# Editing a nanobody against UniProt P30636

The nanobody covers a patch of strands and loops on its target, the protein with UniProt accession P30636. This surface mixes nonpolar and charged side chains with exposed backbone.

Target sequence: MSKKLKPFEILEDSCASVCIWLNGEPTAISNRAENLWNKAKYRVATDGAVNEILKRKSFVEWPHIICGDFDSINKQIDTKNAKVVHLPDQDYTDLSKSVQWCLEQKTLTSWEFENIVVLGGLNGRFDHTMSTLSSLIRFVDSQTPVIVLDSRNLVLAVPTGDSNLDVNLEMTTKMCGIIPIVQKETIVSSIGLKYEMENLALEFGKLISTSNEVTTSQVFLKSSSSLIFSIELENWVYKLDSL

Starting nanobody: EVQLVESGGGLVQPGRSLTLSCAASGFTFSDYYYGWYRQAPGKQRELVAAIKEKGKLKVDSVRGRFTISRDNAKNSIYLQMNSLRPEDTALYYCARYTGSMMVSEGFDYWGQGTQVTVSS

Predicted complex (target, then binder):
């Protein structure tokens, strides 16, 4: 069964998204990310992100939800009118808990949204970036796509089996990577890349596909395991950006 | 001593076919991956196709016309080139891939090349 992936829909004005602002790394947030946050139907901040949102109060809307383990909240976080959600489980990352909570709102509170967009998960401590990728794989089969974005990158997981990926060629440099991060051999076939794969064995620590290039607006991927797909966003306005 | 020796190039008319061969010696052939590169006059060397034990990689520009293969019993790699065009004129190199490399790069030993010229 072929899965249709439309990650660039998060950039459309009509798309209803949940936006999660993950942790407060001060250099990770671009004008594009601020616009996505402000237009999001639901704005969810982790407790680590609240101070950075406060610093940007002239440019970004206040969150609807602030979530975390309460230790950060109890230690000088002014939540104002945001709903506070306690996610104390120490066995899961902040991102995984936040995504899971958002997905539950579709049934518990009748929230309606098409995508979950994550900001702030690709910068700062490198182990947190690895945790972000782990969470993408965890939710790869969700009916609601999870997409991570920063000023240069759009990143998502691609499930096992056949996938058709819609790419907005005007919004990207086309430079992309297909990363076999699951710890086993992953057999990949593709259509729509400069370096096409035909039942090629990829494996983290052996062979990966970086510096590849999207050549069409529809990319087909067949994979024996979940993959991380990354694509570089076009940002000529921001090439001298201080972010 | 590691050796990769290409053969099978020549002058051909547009629309015809050629098969390039690369004979490998001086190492355990089945342990490695292989590719064909080409370099046209005045241009950078570019990857054409590569082959692992499991699977192949081809560049989009030759998709459907060129096929890479290997024969472990003969320690040989082949490039079947069909529907040749004048823009395929180049020196073609066989190369060995050294392990944990990115799909788009990473060959460490090269043959001396075999010339393919496509013209009327």
């Amino acid at each position: 069964m072929s899965k249709k992936l439309k990650p660039f829909e998060i950039l459309e004005d009509s798309c209803a998204s949940v936006c999660i602002w993950l942790n407060g790394e001060p250099t990770a947030i671009s004008n594009r990310a601020e616009n996505l946050w402000n237009k999001a139907k639901y704005r969810v901040a982790t407790d680590g992100a609240v101070n950075e949102i406060l610093k940007r109060k002239s440019f970004v809307e206040w969150p609807h939800i602030i979530c975390g383990d309460f230790d950060s909240i109890n230690k000088q976080i002014d939540t104002k009118n945001a709903k506070v959600v306690h996610l104390p489980d120490q066995d899961y990352t902040d991102l995984s808990k936040s995504v899971q909570w958002c997905l539950e709102q579709k049934t518990l509170t009748s929230w309606e949204f098409e995508n979950i967009v994550v900001l702030g998960g690709l910068n700062g401590r490198f182990d947190h970036t690895m945790s972000t990728l782990s969470s993408l794989i965890r939710f790869v089969d969700s009916q609601t796509p999870v997409i991570v974005l920063d000023s240069r990158n759009l990143v998502l997981a691609v499930p096992t089996g056949d996938s058709n990926l819609d790419v907005n060629l005007e919004m990207t440099t086309k430079m992309c990577g297909i990363i076999p991060i699951v710890q086993k051999e992953t057999i990949v076939s593709s259509i729509g890349l400069k370096y096409e794969m035909e039942n090629l064995a990829l494996e983290f620590g052996k062979l990966i596909s970086t510096s590849n290039e999207v050549t069409t607006s529809q990319v087909f991927l067949k994979s024996s395991s979940s993959l991380i797909f990354s694509i570089e966003l076009e940002n000529w306005v921001y090439k001298l950006d201080s972010l | 001593e590691v050796q990769l020796v290409e053969s099978g190039g020549g002058l051909v008319q547009p629309g015809r076919s050629l098969t390039l061969s690369c004979a490998a010696s001086g190492f355990t052939f089945s342990d490695y991956y292989y590719g064909w590169y080409r370099q046209a006059p005045g241009k950078q060397r570019e990857l054409v196709a590569a082959i692992k034990e499991k699977g192949k990689l081809k560049v989009d520009s030759v998709r459907g016309r060129f096929t890479i293969s290997r024969d472990n019993a003969k320690n040989s790699i082949y490039l079947q080139m069909n529907s040749l065009r004048p823009e395929d004129t180049a020196l073609y190199y066989c190369a060995r891939y050294t392990g944990s490399m990115m799909v788009s790069e990473g060959f460490d030993y090269w043959g001396q090349g075999t010339q393919v010229t496509v013209s009327s």

All structures and binding outcomes here are computed rather than measured. Numbering is sequential along each chain, not by an antibody scheme.

At the start, the binder's CDR2 and adjoining framework form backbone hydrogen bonds with target Lys194, Glu196, Glu198 and Ala201, while CDR3 rests against target Tyr195, Lys206 and Ser209. Each step edits the working design, the best so far, and is compared with it.

## Step 1

Q: What does Glu105Leu in CDR3 do?

A: Predicted binding is essentially unchanged. Neither side chain keeps a steady hold on the target, which may be why removing the charge matters little. The edit is set aside.

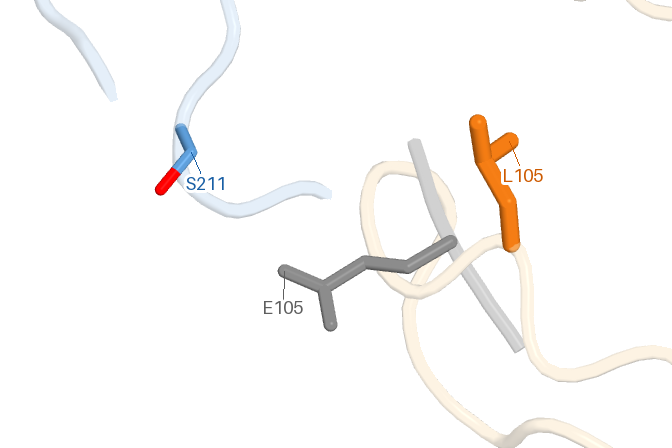
Glu105Leu near target Ser211, with the old side chain gray, the new one orange and the target blue. These views use one predicted model apiece and draw its polar contacts as dashes; the text goes by what most predictions agree on, which may be fewer bonds.

## Step 2

Q: What happens with Lys58Tyr in CDR2 and Met102Trp in CDR3 together?

A: Predicted affinity increases. Position 58 gives up a salt bridge with target Glu198 but keeps its backbone bond to Glu196. Binder Met102 only grazes target Leu207, whereas tryptophan packs against it. The broad ring plausibly buries more nonpolar surface, though neither edit can be credited alone. Both enter the working design.

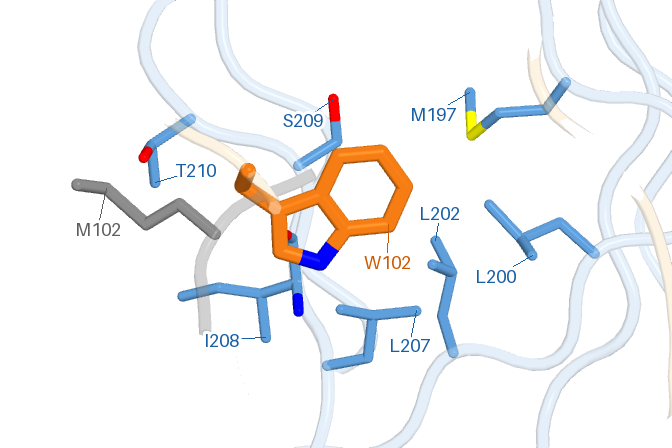
Met102Trp among target residues including Met197, Leu207 and Ser209.

## Step 3

Q: How does Met101Ile in CDR3 fare?

A: Predicted binding is weaker. Methionine only brushes target Leu207, yet with isoleucine the binder cannot be placed confidently. So light a contact does not explain the loss. Methionine stays.

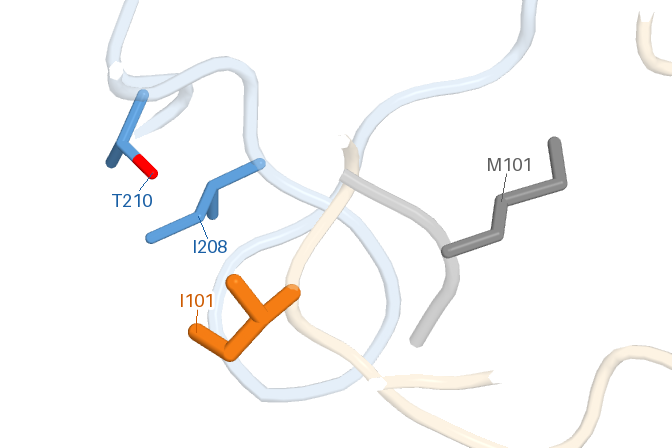
Met101Ile with target Ile208 and Thr210.

## Step 4

Q: What about Met101Asp?

A: Predicted affinity stays about level. In place of methionine's glancing contact, aspartate hydrogen-bonds to target Thr210, but binder Lys54 loses its salt bridge with target Glu185. Gains and losses may cancel, and the edit is not kept.

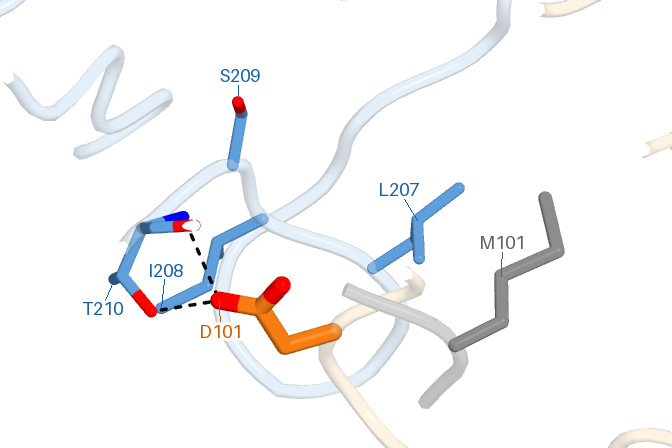
Met101Asp beside target Leu207, Ile208, Ser209 and Thr210.

## Step 5

Q: What follows from Leu57Asn in CDR2?

A: Predicted affinity decreases sharply. Leucine lies against target Tyr195 and Leu200; with asparagine, no reliable binding arrangement emerges. A polar amide is probably a poor substitute against these largely nonpolar neighbours. Leucine is retained.

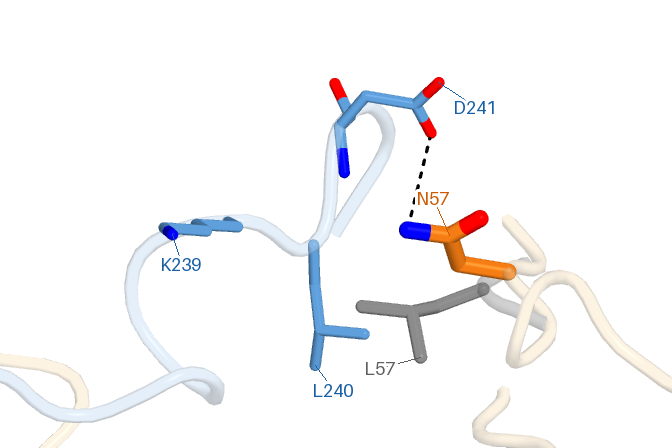
Leu57Asn with target Lys239, Leu240 and Asp241.

## Step 6

Q: What is the effect of Met101Thr in CDR3?

A: The edit is computed to be favorable. Threonine, like methionine, only skims target Leu207. Elsewhere, binder Trp102 gains a hydrogen bond to the backbone of target Thr210, and binder Tyr58 meets target Glu198. The benefit may be indirect, through a loop shape that isoleucine and aspartate do not support as well. Thr101 joins the working design.

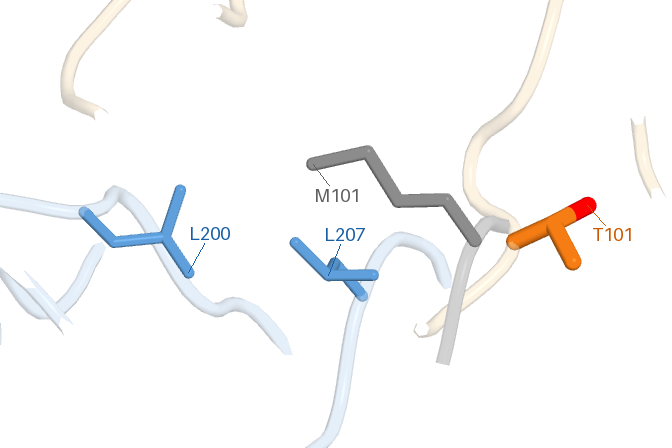
Met101Thr near target Leu200 and Leu207.

## Step 7

Q: How does the design respond to Lys56Glu in CDR2?

A: Predicted binding is greatly reduced. Lys56 bonds backbone to backbone with target Glu198, and the variant has no dependable placement. Glutamate could make the same bond, so repulsion from the acidic target residues Glu196 and Glu198 is a plausible cause. Lysine stays.

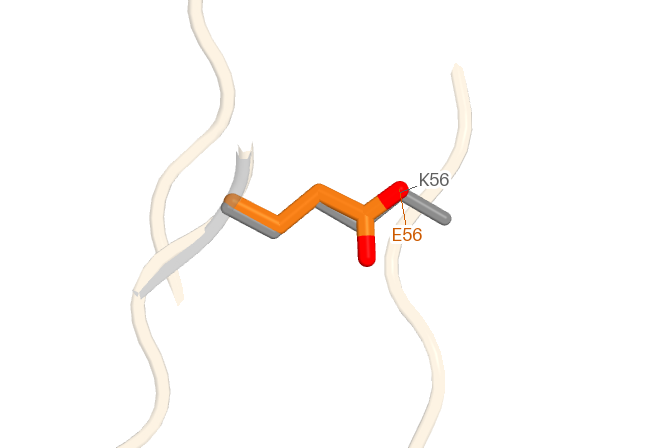
Close-up of Lys56Glu on the binder.

## Step 8

Q: What does Val103Phe in CDR3 change?

A: Predicted binding is much the same. Valine contacts target Tyr195, while phenylalanine contacts Leu207 instead. The larger side chain appears to trade one nonpolar contact for another, and valine remains.

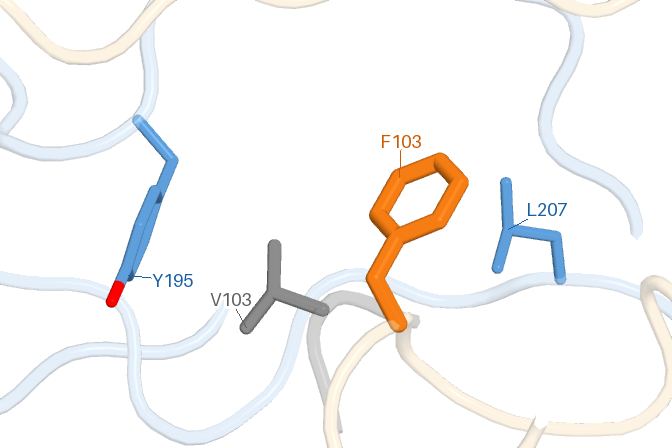
Val103Phe with target Tyr195 and Leu207.

## Step 9

Q: How does Lys52Asp in CDR2 turn out?

A: The edit is computed to be roughly neutral. Lysine's packing against target Leu200 gives way to a hydrogen bond with the backbone of Ala201. Meanwhile, binder Trp102 loses contacts with target Tyr195, Ser209 and Thr210, perhaps offsetting any gain. The edit is not carried forward.

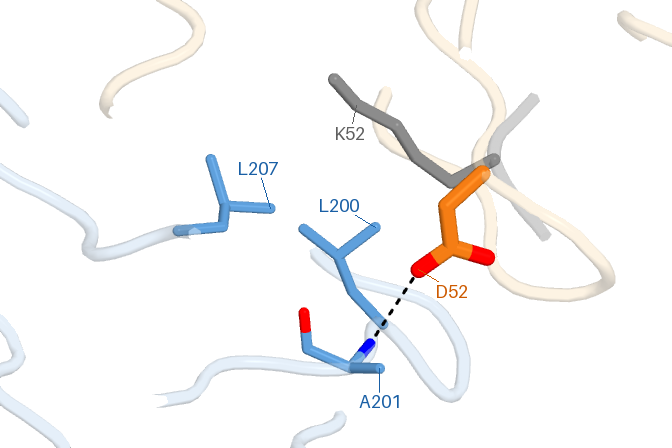
Lys52Asp beside target Leu200, Ala201 and Leu207.

## Step 10

Q: And Lys52Tyr, at the same position?

A: Predicted binding is much stronger. Lysine reaches target Leu200, but tyrosine lies against both Leu200 and Leu207, and binder Lys54 gains packing with target Ala201. An uncharged ring likely suits the two leucines better than either lysine or aspartate does. The working design takes Tyr52.

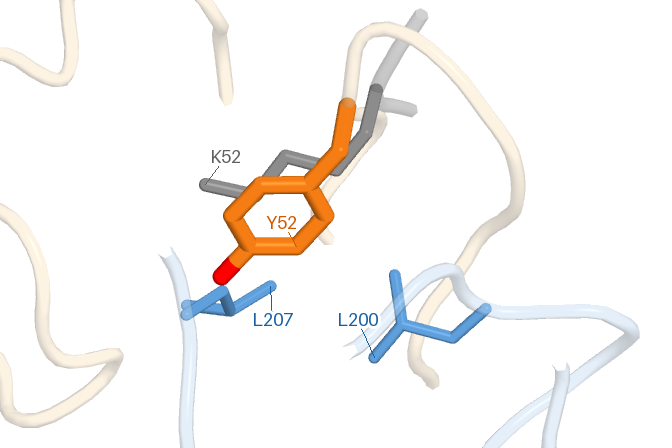
Lys52Tyr with target Leu200 and Leu207.

## Step 11

Q: What comes of Val59Tyr in CDR2?

A: Predicted affinity hardly moves. Valine scarcely reaches target Lys194, whereas tyrosine rests on both Lys194 and Tyr195. The contacts do not explain why this extra packing brings no gain. Valine is kept.

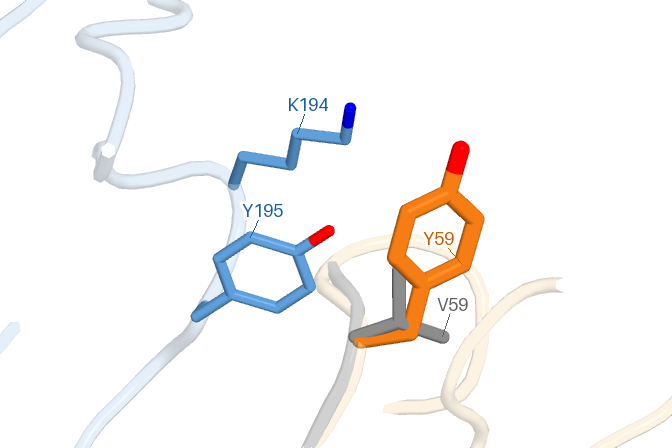
Val59Tyr next to target Lys194 and Tyr195.

## Step 12

Q: What does Gly55Val in CDR2 do?

A: It is computed to be strongly unfavorable. Glycine sits at the fringe of target Glu198, Asn199 and Leu200; with valine, the binder's position becomes uncertain. A side chain may crowd this spot or hinder a backbone turn that glycine adopts easily. Glycine stays.

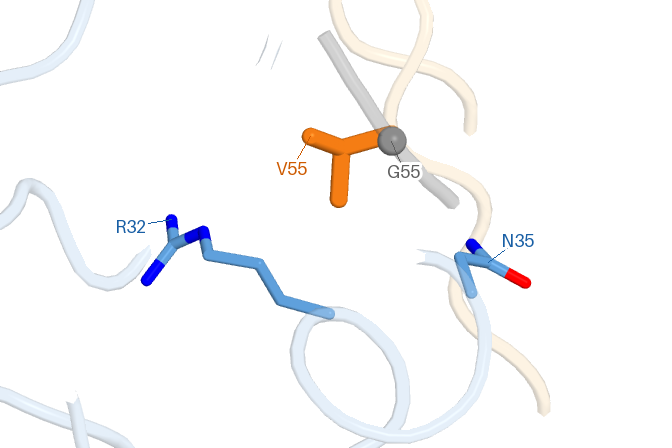
Gly55Val with target Arg32 and Asn35.

## Step 13

Q: How does Gly55Tyr compare with the working design?

A: Predicted binding is far weaker. Glycine's light contact again gives way to an uncertain complex. That both a small branched residue and a large aromatic one fare badly suggests a need for glycine's size or flexibility. The edit is dropped.

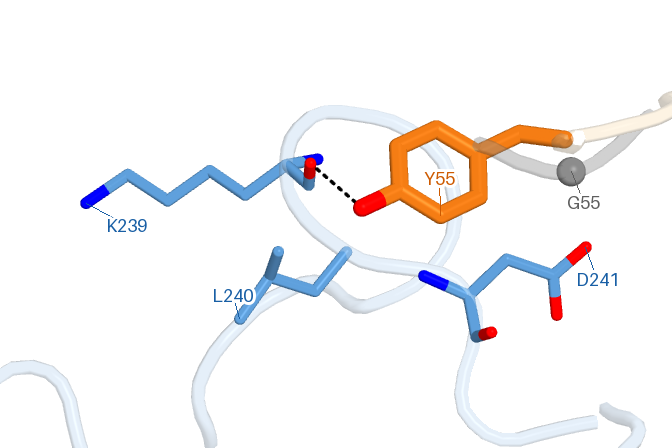
Gly55Tyr with target Lys239, Leu240 and Asp241.

## Step 14

Q: What happens with Tyr52Met and Lys54Ile together in CDR2?

A: Predicted binding is about unchanged. Methionine keeps contact with target Leu200 but not Leu207. Isoleucine forfeits the salt bridge with target Glu185 while preserving the packing and backbone bond with Ala201. Neither the ring nor the salt bridge seems indispensable, although one edit could be masking the other. Neither is adopted.

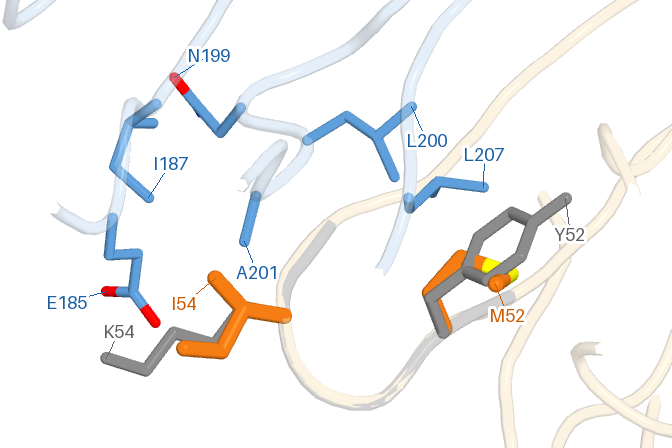
Tyr52Met and Lys54Ile among target residues including Glu185, Leu200, Ala201 and Leu207.

## The final design and what the target wants

The best design is that of step 10, carrying Lys52Tyr, Lys58Tyr, Met101Thr and Met102Trp. Its interface is modelled with confidence, and its predicted binding is far stronger than the starting nanobody's.

Final sequence: EVQLVESGGGLVQPGRSLTLSCAASGFTFSDYYYGWYRQAPGKQRELVAAIYEKGKLYVDSVRGRFTISRDNAKNSIYLQMNSLRPEDTALYYCARYTGSTWVSEGFDYWGQGTQVTVSS

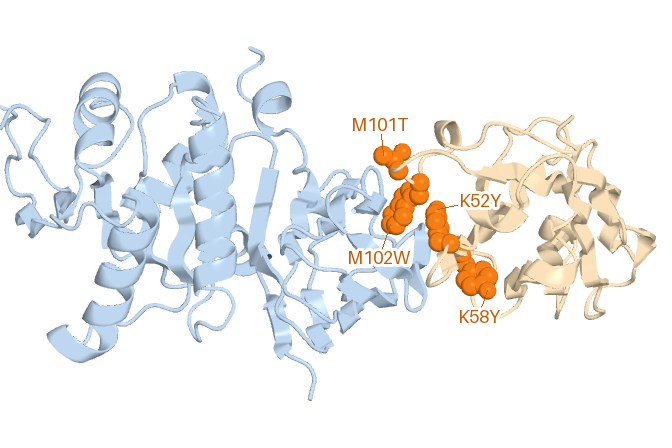
The whole final complex, with the target pale blue, the binder pale orange and side chains that differ from the start as orange spheres.

The predictions favor a binder that combines backbone pairing with nonpolar packing. Binder positions 54, 56, 58 and 60 bond to the backbone of target Ala201, Glu198, Glu196 and Lys194, respectively. Beside them, the preferred residues are leucine at 57, against target Tyr195, and a bulky, uncharged one at 52, where tyrosine covers target Leu200 and Leu207.

In CDR3, Trp102, favored together with Tyr58, spans target Tyr195, Met197, Leu207 and Ser209. Threonine is the best residue tried at binder position 101, apparently in a supporting role.

The predictions argue against replacing binder Gly55, making 57 polar, making 56 acidic or putting isoleucine at 101. Larger aromatic side chains at 59 and 103 are tolerated, but their new contacts bring no predicted gain in affinity.